The target is the thioredoxin domain of chloroplastic Thioredoxin-like 1-2 from Arabidopsis thaliana.

Target sequence: ANHLVDSLLNAGDRLVVLDFYSPGCGGCKSLHPKICQLAETNPNVMFLKVNQEELRTMCHGLNVHVLPFFKFYRGAEGKVCSFSCTIATINKFKKALDKHGS

Starting binder sequence: MKALLARQAAVANLLEQPVKDVMALIELAKSGRSKEGRRVVRRLRKYNRKQYRKAKKKEGGEDLLGQYEELEQLLIRIDAELKAQ

Structure prediction before any mutation:
């Protein structure tokens, strides 16, 4: 959890997207290339992947119970949204980036 | 004080503490409104202790105990600096 705290601190007022995933999650695998494309086109947004298999109990403590799951943080506002999405509902992710990323 | 407030906000935000109080503490400390800032610290500490106890009982919550403990210590240090003003 210290790494996540350090990242939130270092981001300043940049949007931070926590991407909760596991290697065994098919939906996570399908979504990954799209997330990478969005990261490339949004270089001022800090994208952080959180491996649920390595950090299982921490993720449960943060109330992440379904994968893939995303939490968006912005400066002093803290968490500005969170949701799960699929490749079929990727527009939900894009809308969140547009709303919070500028 | 700036570094202390910044770290407190980062830990508090990861733990999803009450945003209004987190933001208020920052603003009150910056503007020299120490007595009001100390009241916000007391609310945040009370909330943090409550969340710490919940995390201690909850499966998966124990991995965050270090962060709740850090937040308590940061708030204690902020309180002491506000008192000294």
């Amino acid at each position: 959890a210290n790494h996540l705290v350090d990242s939130l601190l270092n981001a300043g007022d940049r949007l931070v997207v926590l991407d909760f995933y596991s290697p065994g999650c098919g939906g996570c695998k399908s979504l990954h290339p799209k997330i990478c494309q969005l990261a490339e086109t949004n270089p001022n947004v800090m994208f952080l992947k959180v491996n649920q298999e390595e950090l299982r109990t921490m993720c449960h403590g943060l109330n992440v119970h379904v994968l893939p799951f995303f939490k968006f943080y912005r400066g002093a506002e803290g968490k500005v949204c969170s949701f799960s999405c699929t490749i079929a509902t990727i527009n939900k992710f894009k809308k969140a980036l547009d709303k919070h990323g500028s | 004080m700036k570094a202390l407030l910044a770290r407190q906000a980062a830990v508090a935000n990861l733990l999803e503490q009450p945003v209004k109080d987190v933001m208020a503490l920052i603003e009150l400390a910056k503007s020299g409104r120490s007595k009001e800032g100390r009241r916000v610290v007391r609310r945040l500490r009370k909330y943090n202790r409550k969340q710490y106890r919940k995390a201690k009982k909850k499966e998966g919550g124990e991995d965050l105990l270090g962060q709740y403990e850090e937040l308590e210590q940061l708030l204690i240090r902020i309180d002491a600096e506000l008192k000294a003003q």

All structures and binding outcomes here are computed predictions, not measurements.

Does L14->I reduce the binder's predicted affinity for the target? No, it leaves it about as it is. In the binder's first helix, L14 rests on a hydrophobic patch formed by the target's L4, V5, L8 and L62. Isoleucine loses L62 but keeps the rest, which appears to suffice. The starting design remains the parent sequence, on which variants are built.

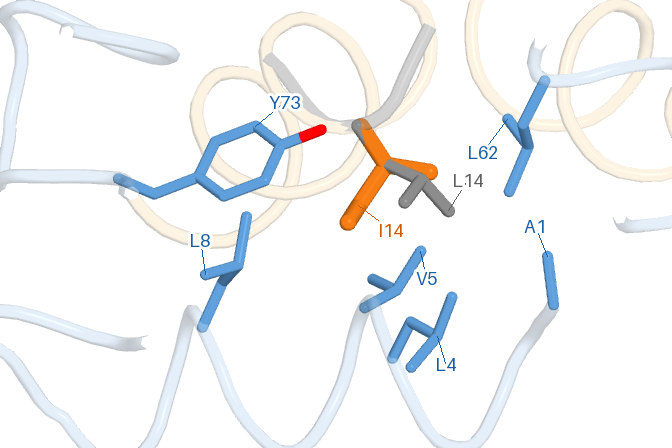
L14->I beside the target's L4, V5, L8 and L62, with the old side chain in gray, the new one in orange and target residues in blue. Throughout, dashed lines are the polar contacts of just the one model drawn; some don't hold up in repeat predictions, and the text doesn't count them.

Would the D63->W variant bind more weakly than the parent sequence, or more strongly? Probably neither; they are predicted to be roughly equal. D63, in the binder's fourth helix, lies against the target's T57 and M58, hydrogen-bonding to T57 and the M58 backbone. Tryptophan trades those bonds for contact with the target's L62. Elsewhere, the binder's L14 backbone gains a hydrogen bond to the target's Y73 while some packing is lost, so the changes may cancel.

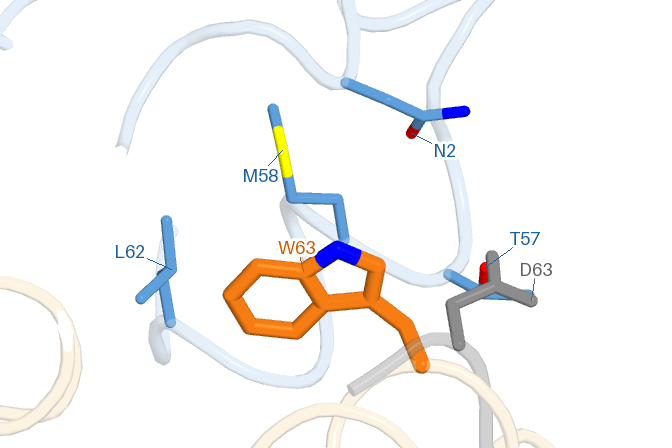
D63->W with the target's T57, M58 and L62.

Do L14->A, I26->R, Q67->F and E70->R together tend to improve or spoil binding? They are predicted to spoil it badly, and no reliable complex emerges. In the parent sequence, Q67 hydrogen-bonds to the target's N2, while I26 and E70 only graze the target. Alanine at binder position 14 would leave the hydrophobic patch poorly covered, a plausible cause that this variant cannot isolate.

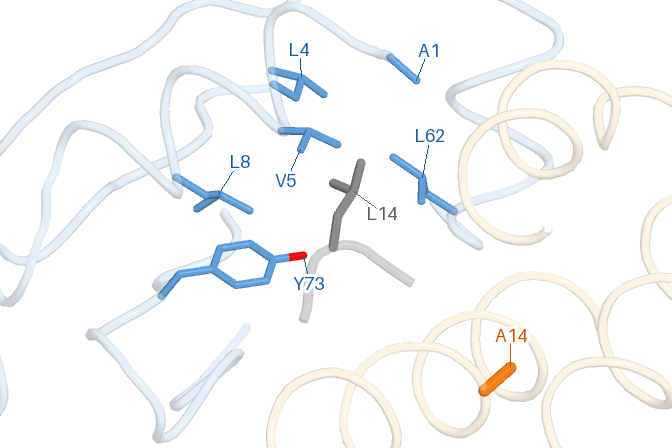
L14->A, overlaid on the parent pose, with the target's L4, V5, L8 and L62.

Does the G60->Q variant enhance binding? No, predicted binding is essentially unaltered. This binder loop glycine skims the target's T57, M58 and G61. Glutamine adds a backbone hydrogen bond with T57 and leans on the target's G61, but the binder's D63 loses its own bond to T57 and its L14 loses some packing, perhaps offsetting the gain.

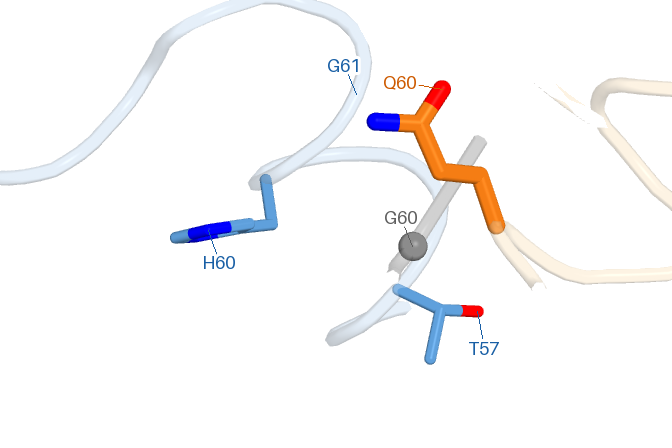
G60->Q with the target's T57, H60 and G61.

Which way does the affinity move with E16->Q? Steeply downward, in the prediction. From the loop after the binder's first helix, E16 forms salt bridges with K71 and K79 on the target's strands. With glutamine, the binder cannot be placed with confidence. Since glutamine has nearly the same shape, the missing negative charge is the likely reason.

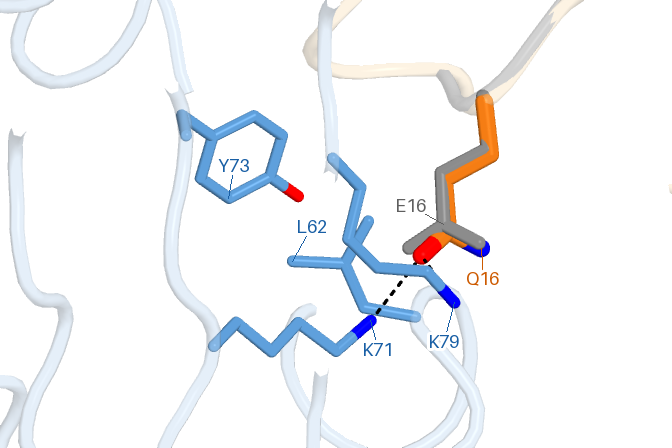
E16->Q with the target's K71, Y73 and K79.

Would you say D63->A pushes the affinity up or down? Up, as modelled. Alanine gives up the hydrogen bonds to the target's T57 and M58 but still sits against both. Burying aspartate means stripping water from a charge, a cost its bonds may not repay. Alanine avoids that cost without the bulk that may have limited tryptophan. D63->A joins the parent sequence.

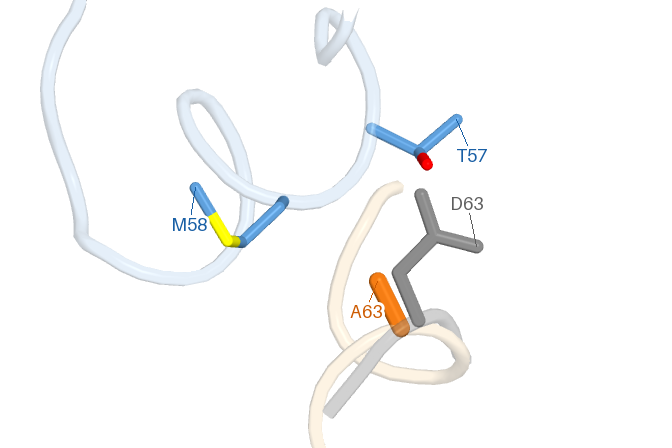
D63->A with the target's T57 and M58.

Does combining R7->K, R33->K, A63->D and Q67->D reduce the affinity? Yes, the predicted drop is large. At binder position 7, lysine lies on the target's V5, giving up arginine's salt bridge to D6 and hydrogen bond to N2. Position 67 loosens its contact with the target's A1, while position 33 stays out of the interface. Restoring the binder's D63 undoes the previous gain, though the blame cannot be apportioned.

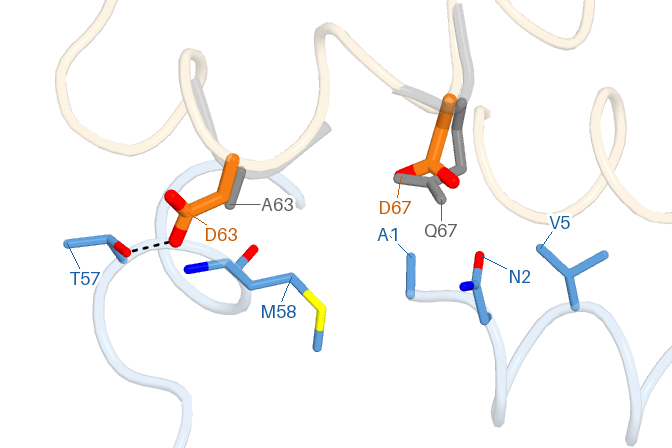
A63->D and Q67->D with the target's A1, N2, T57 and M58.

Would the N13->A variant bind more weakly than the parent sequence, or more strongly? More strongly, by prediction. In the binder's first helix, N13 hydrogen-bonds to the backbone of the target's G75 and touches G78. Alanine only brushes that surface, so the contacts do not explain the gain, although alanine's greater preference for helices might. N13->A is carried forward.

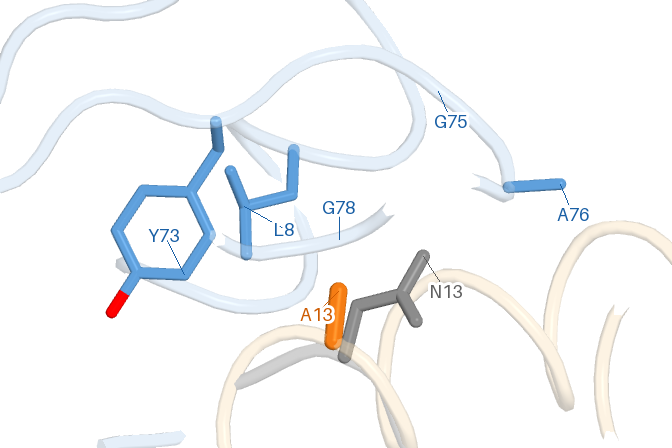
N13->A with the target's Y73, G75 and G78.

Do A10->I, V11->F, L14->K and G61->Y tend to improve or spoil binding? They spoil predicted binding severely, leaving no trustworthy arrangement of the chains. The binder's A10, V11 and L14 cover the target's helix around V5, L8 and L9, and its G61 lies near the target's own G61. A charge on the hydrophobic patch and added bulk at close quarters could both contribute.

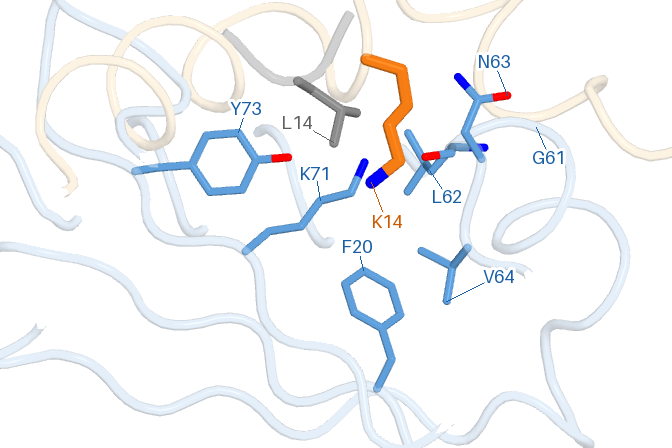
L14->K, overlaid on the parent pose, with the target's L62, K71 and Y73.

Does the variant with L14->F, V19->A, A29->V and Q67->N enhance binding? Yes, it is predicted to. Phenylalanine keeps the target's L4, V5 and L62, leaves A1, and reaches N2 and M58. The binder's N67 exchanges packing on the target's A1 for a hydrogen bond to N2. Binder position 19 still meets the target's E77, and position 29 makes no lasting contact. Nearby, the binder's A9, A13 and E16 settle onto the target's A76, G78 and K71, respectively. The aromatic ring may fill the patch better, but no substitution can take sole credit. All four enter the parent sequence.

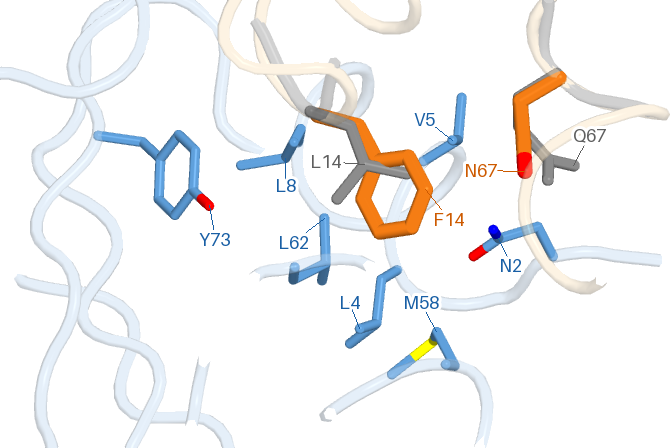
L14->F and Q67->N with the target's N2, L4, V5, M58 and L62.

Which way does the affinity move with A19->L? Downward, as computed. A19, in the binder's second helix, fits against the target's E77. Leucine hardly engages it, and the binder's A9, A13 and M23 lose packing along the target's A76 to G78. The longer side chain probably props these surfaces apart.

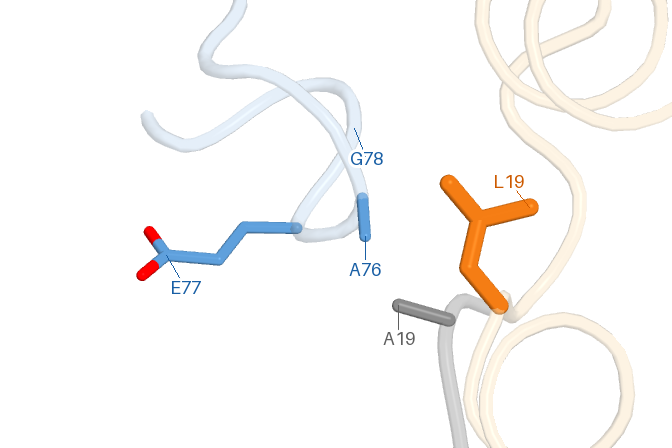
A19->L with the target's A76, E77 and G78.

Do you think K56->R pushes the affinity up or down? Neither, the prediction suggests. This position in the binder's third helix has no persistent contact with the target before or after, and the charge is conserved.

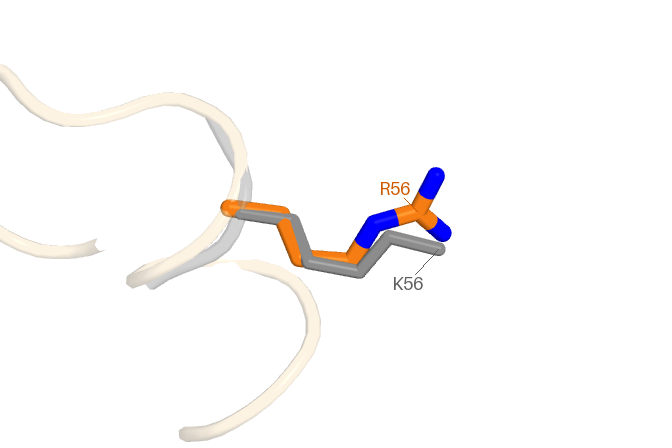
K56->R, with no target residue close enough to be drawn.

Does E59->P reduce the affinity? No, the modelled affinity stays about level. Both residues merely skirt the target's H60 and G61, and this binder loop apparently accommodates proline's restricted backbone.

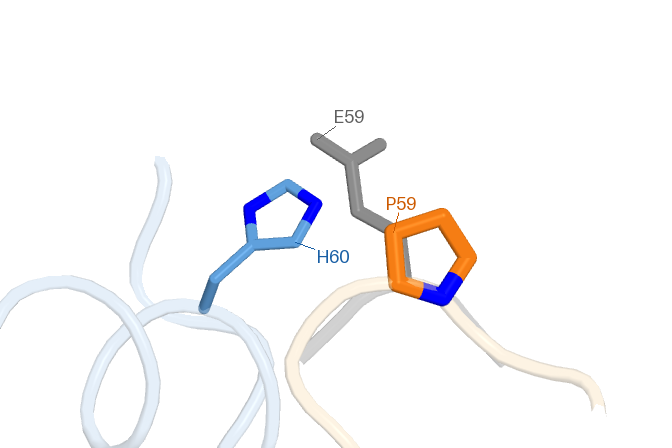
E59->P with the target's H60.

Would the E59->K variant bind more weakly or more strongly? Probably neither; predicted binding is roughly equal. Lysine settles against the target's H60, which glutamate only grazes, but the added contact and reversed charge bring no evident benefit. The parent sequence keeps E59.

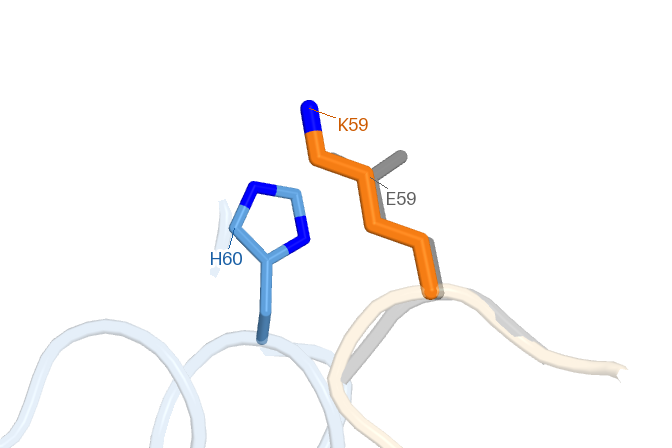
E59->K with the target's H60.

Does G61->T tend to improve or spoil binding? It is predicted to spoil it greatly. This glycine in the binder's fourth helix lightly touches the target's G61, whereas threonine meets the target's T57. The binder's K58 loses its hydrogen bond to the target's G61 backbone, and its A9 and E16 lose packing on the target's A76 and K71. Such scattered losses suggest that a side chain here shifts the whole binder.

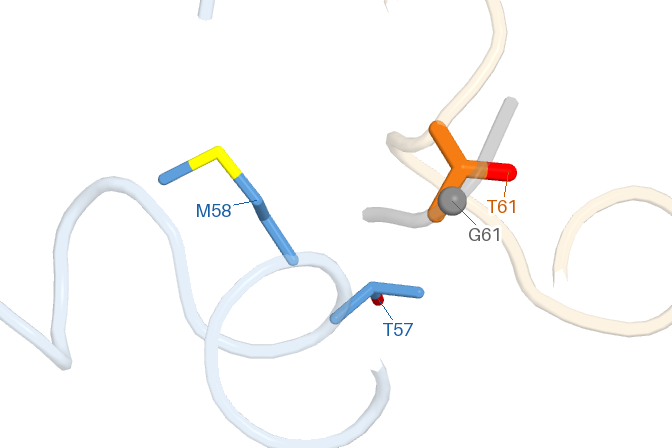
G61->T, with the parent binder overlaid on the new pose, beside the target's T57 and M58.

Does the variant with V11->T, A19->K, E59->K and N67->Y enhance binding? No, it reduces predicted binding. The binder's K19 gains a salt bridge with the target's E77, and position 67 swaps its hydrogen bond to the target's N2 for packing on V5. Binder positions 11 and 59 stay peripheral, while A9, A13 and E16 lose packing. This resembles A19->L and hints at crowding, though the cause is not isolated.

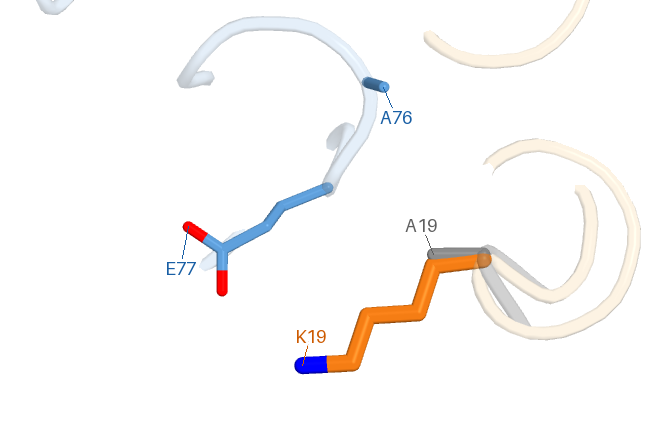
A19->K with the target's A76 and E77.

Which way does the affinity move with E16->I? Far downward, by prediction. Isoleucine still touches the target's K79, but loses the salt bridges to K71 and K79 and the hydrogen bond to Y73. Together with E16->Q, this argues that the site needs a negative charge.

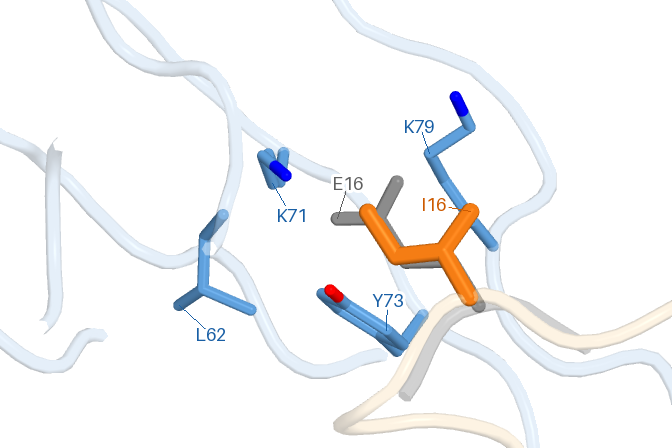
E16->I with the target's K71, Y73 and K79.

Would you expect A9->E, F14->Y, M23->R and V40->I to push the affinity up or down? Sharply down, as computed, with no dependable binding geometry. The binder's A9 and M23 both rest on the target's A76, where charged replacements may fit poorly, and tyrosine would bring a hydroxyl to the hydrophobic patch. The binder's V40 lies outside the interface. Their separate effects remain unknown.

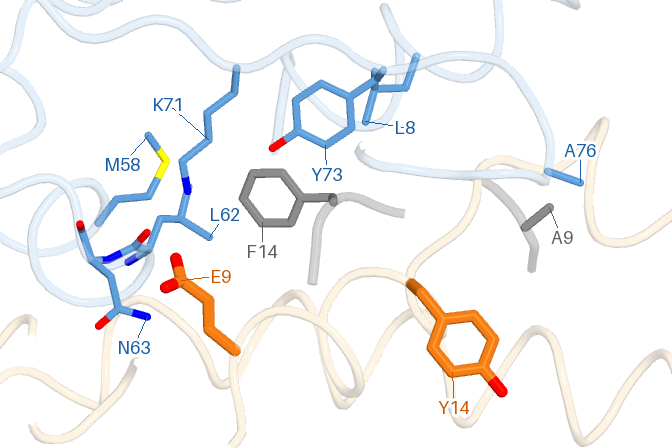
F14->Y and A9->E, overlaid on the parent pose, with the target's M58, L62, Y73 and A76.

Does combining A9->M, A13->Y, F14->Q and L64->W reduce the affinity? Yes, the predicted loss is large, and no convincing complex forms. The binder's A9, A13 and L64 fit against the target's A76, G78 and G61, respectively, where larger side chains may not find room. Glutamine also puts a polar group on the hydrophobic patch. Any of these could be responsible.

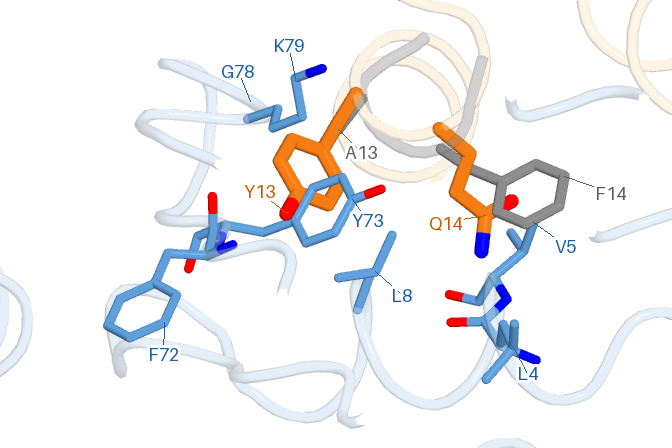
A13->Y and F14->Q, overlaid on the parent pose, with the target's L4, V5, L8, Y73 and G78.

The best design therefore carries N13->A, L14->F, V19->A, A29->V, D63->A and Q67->N. Its interface is confidently modelled, and it is predicted to bind far better than the starting design.

Final binder sequence: MKALLARQAAVAAFLEQPAKDVMALIELVKSGRSKEGRRVVRRLRKYNRKQYRKAKKKEGGEALLGNYEELEQLLIRIDAELKAQ

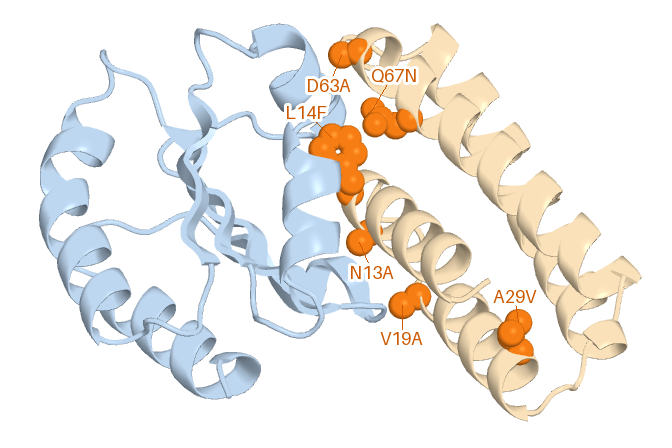
The final complex, with the target in pale blue, the binder in pale orange and side chains that differ from the start as orange spheres.

What, then, does this target want from a binder? The predictions favor glutamate at binder position 16, paired with the target's K71 and K79, and a substantial hydrophobic side chain at position 14, covering the patch around the target's L4, V5 and L62. Leucine and isoleucine serve about equally there, and the best design has phenylalanine. That design also pairs its R7, K58 and N67 with the target's D6, N63 and N2, and rests its M23 and L64 on the target's A76 and L62, though none of these is tested alone.

Elsewhere, the predictions favor small binder residues: alanine at 13, 19 and 63, and glycine at 61. They argue against neutralizing position 16 or enlarging 19 or 61 and, less directly, against small or polar residues at 14. They also suggest that an extra hydrogen bond or salt bridge can be worth less than letting the two surfaces sit close together.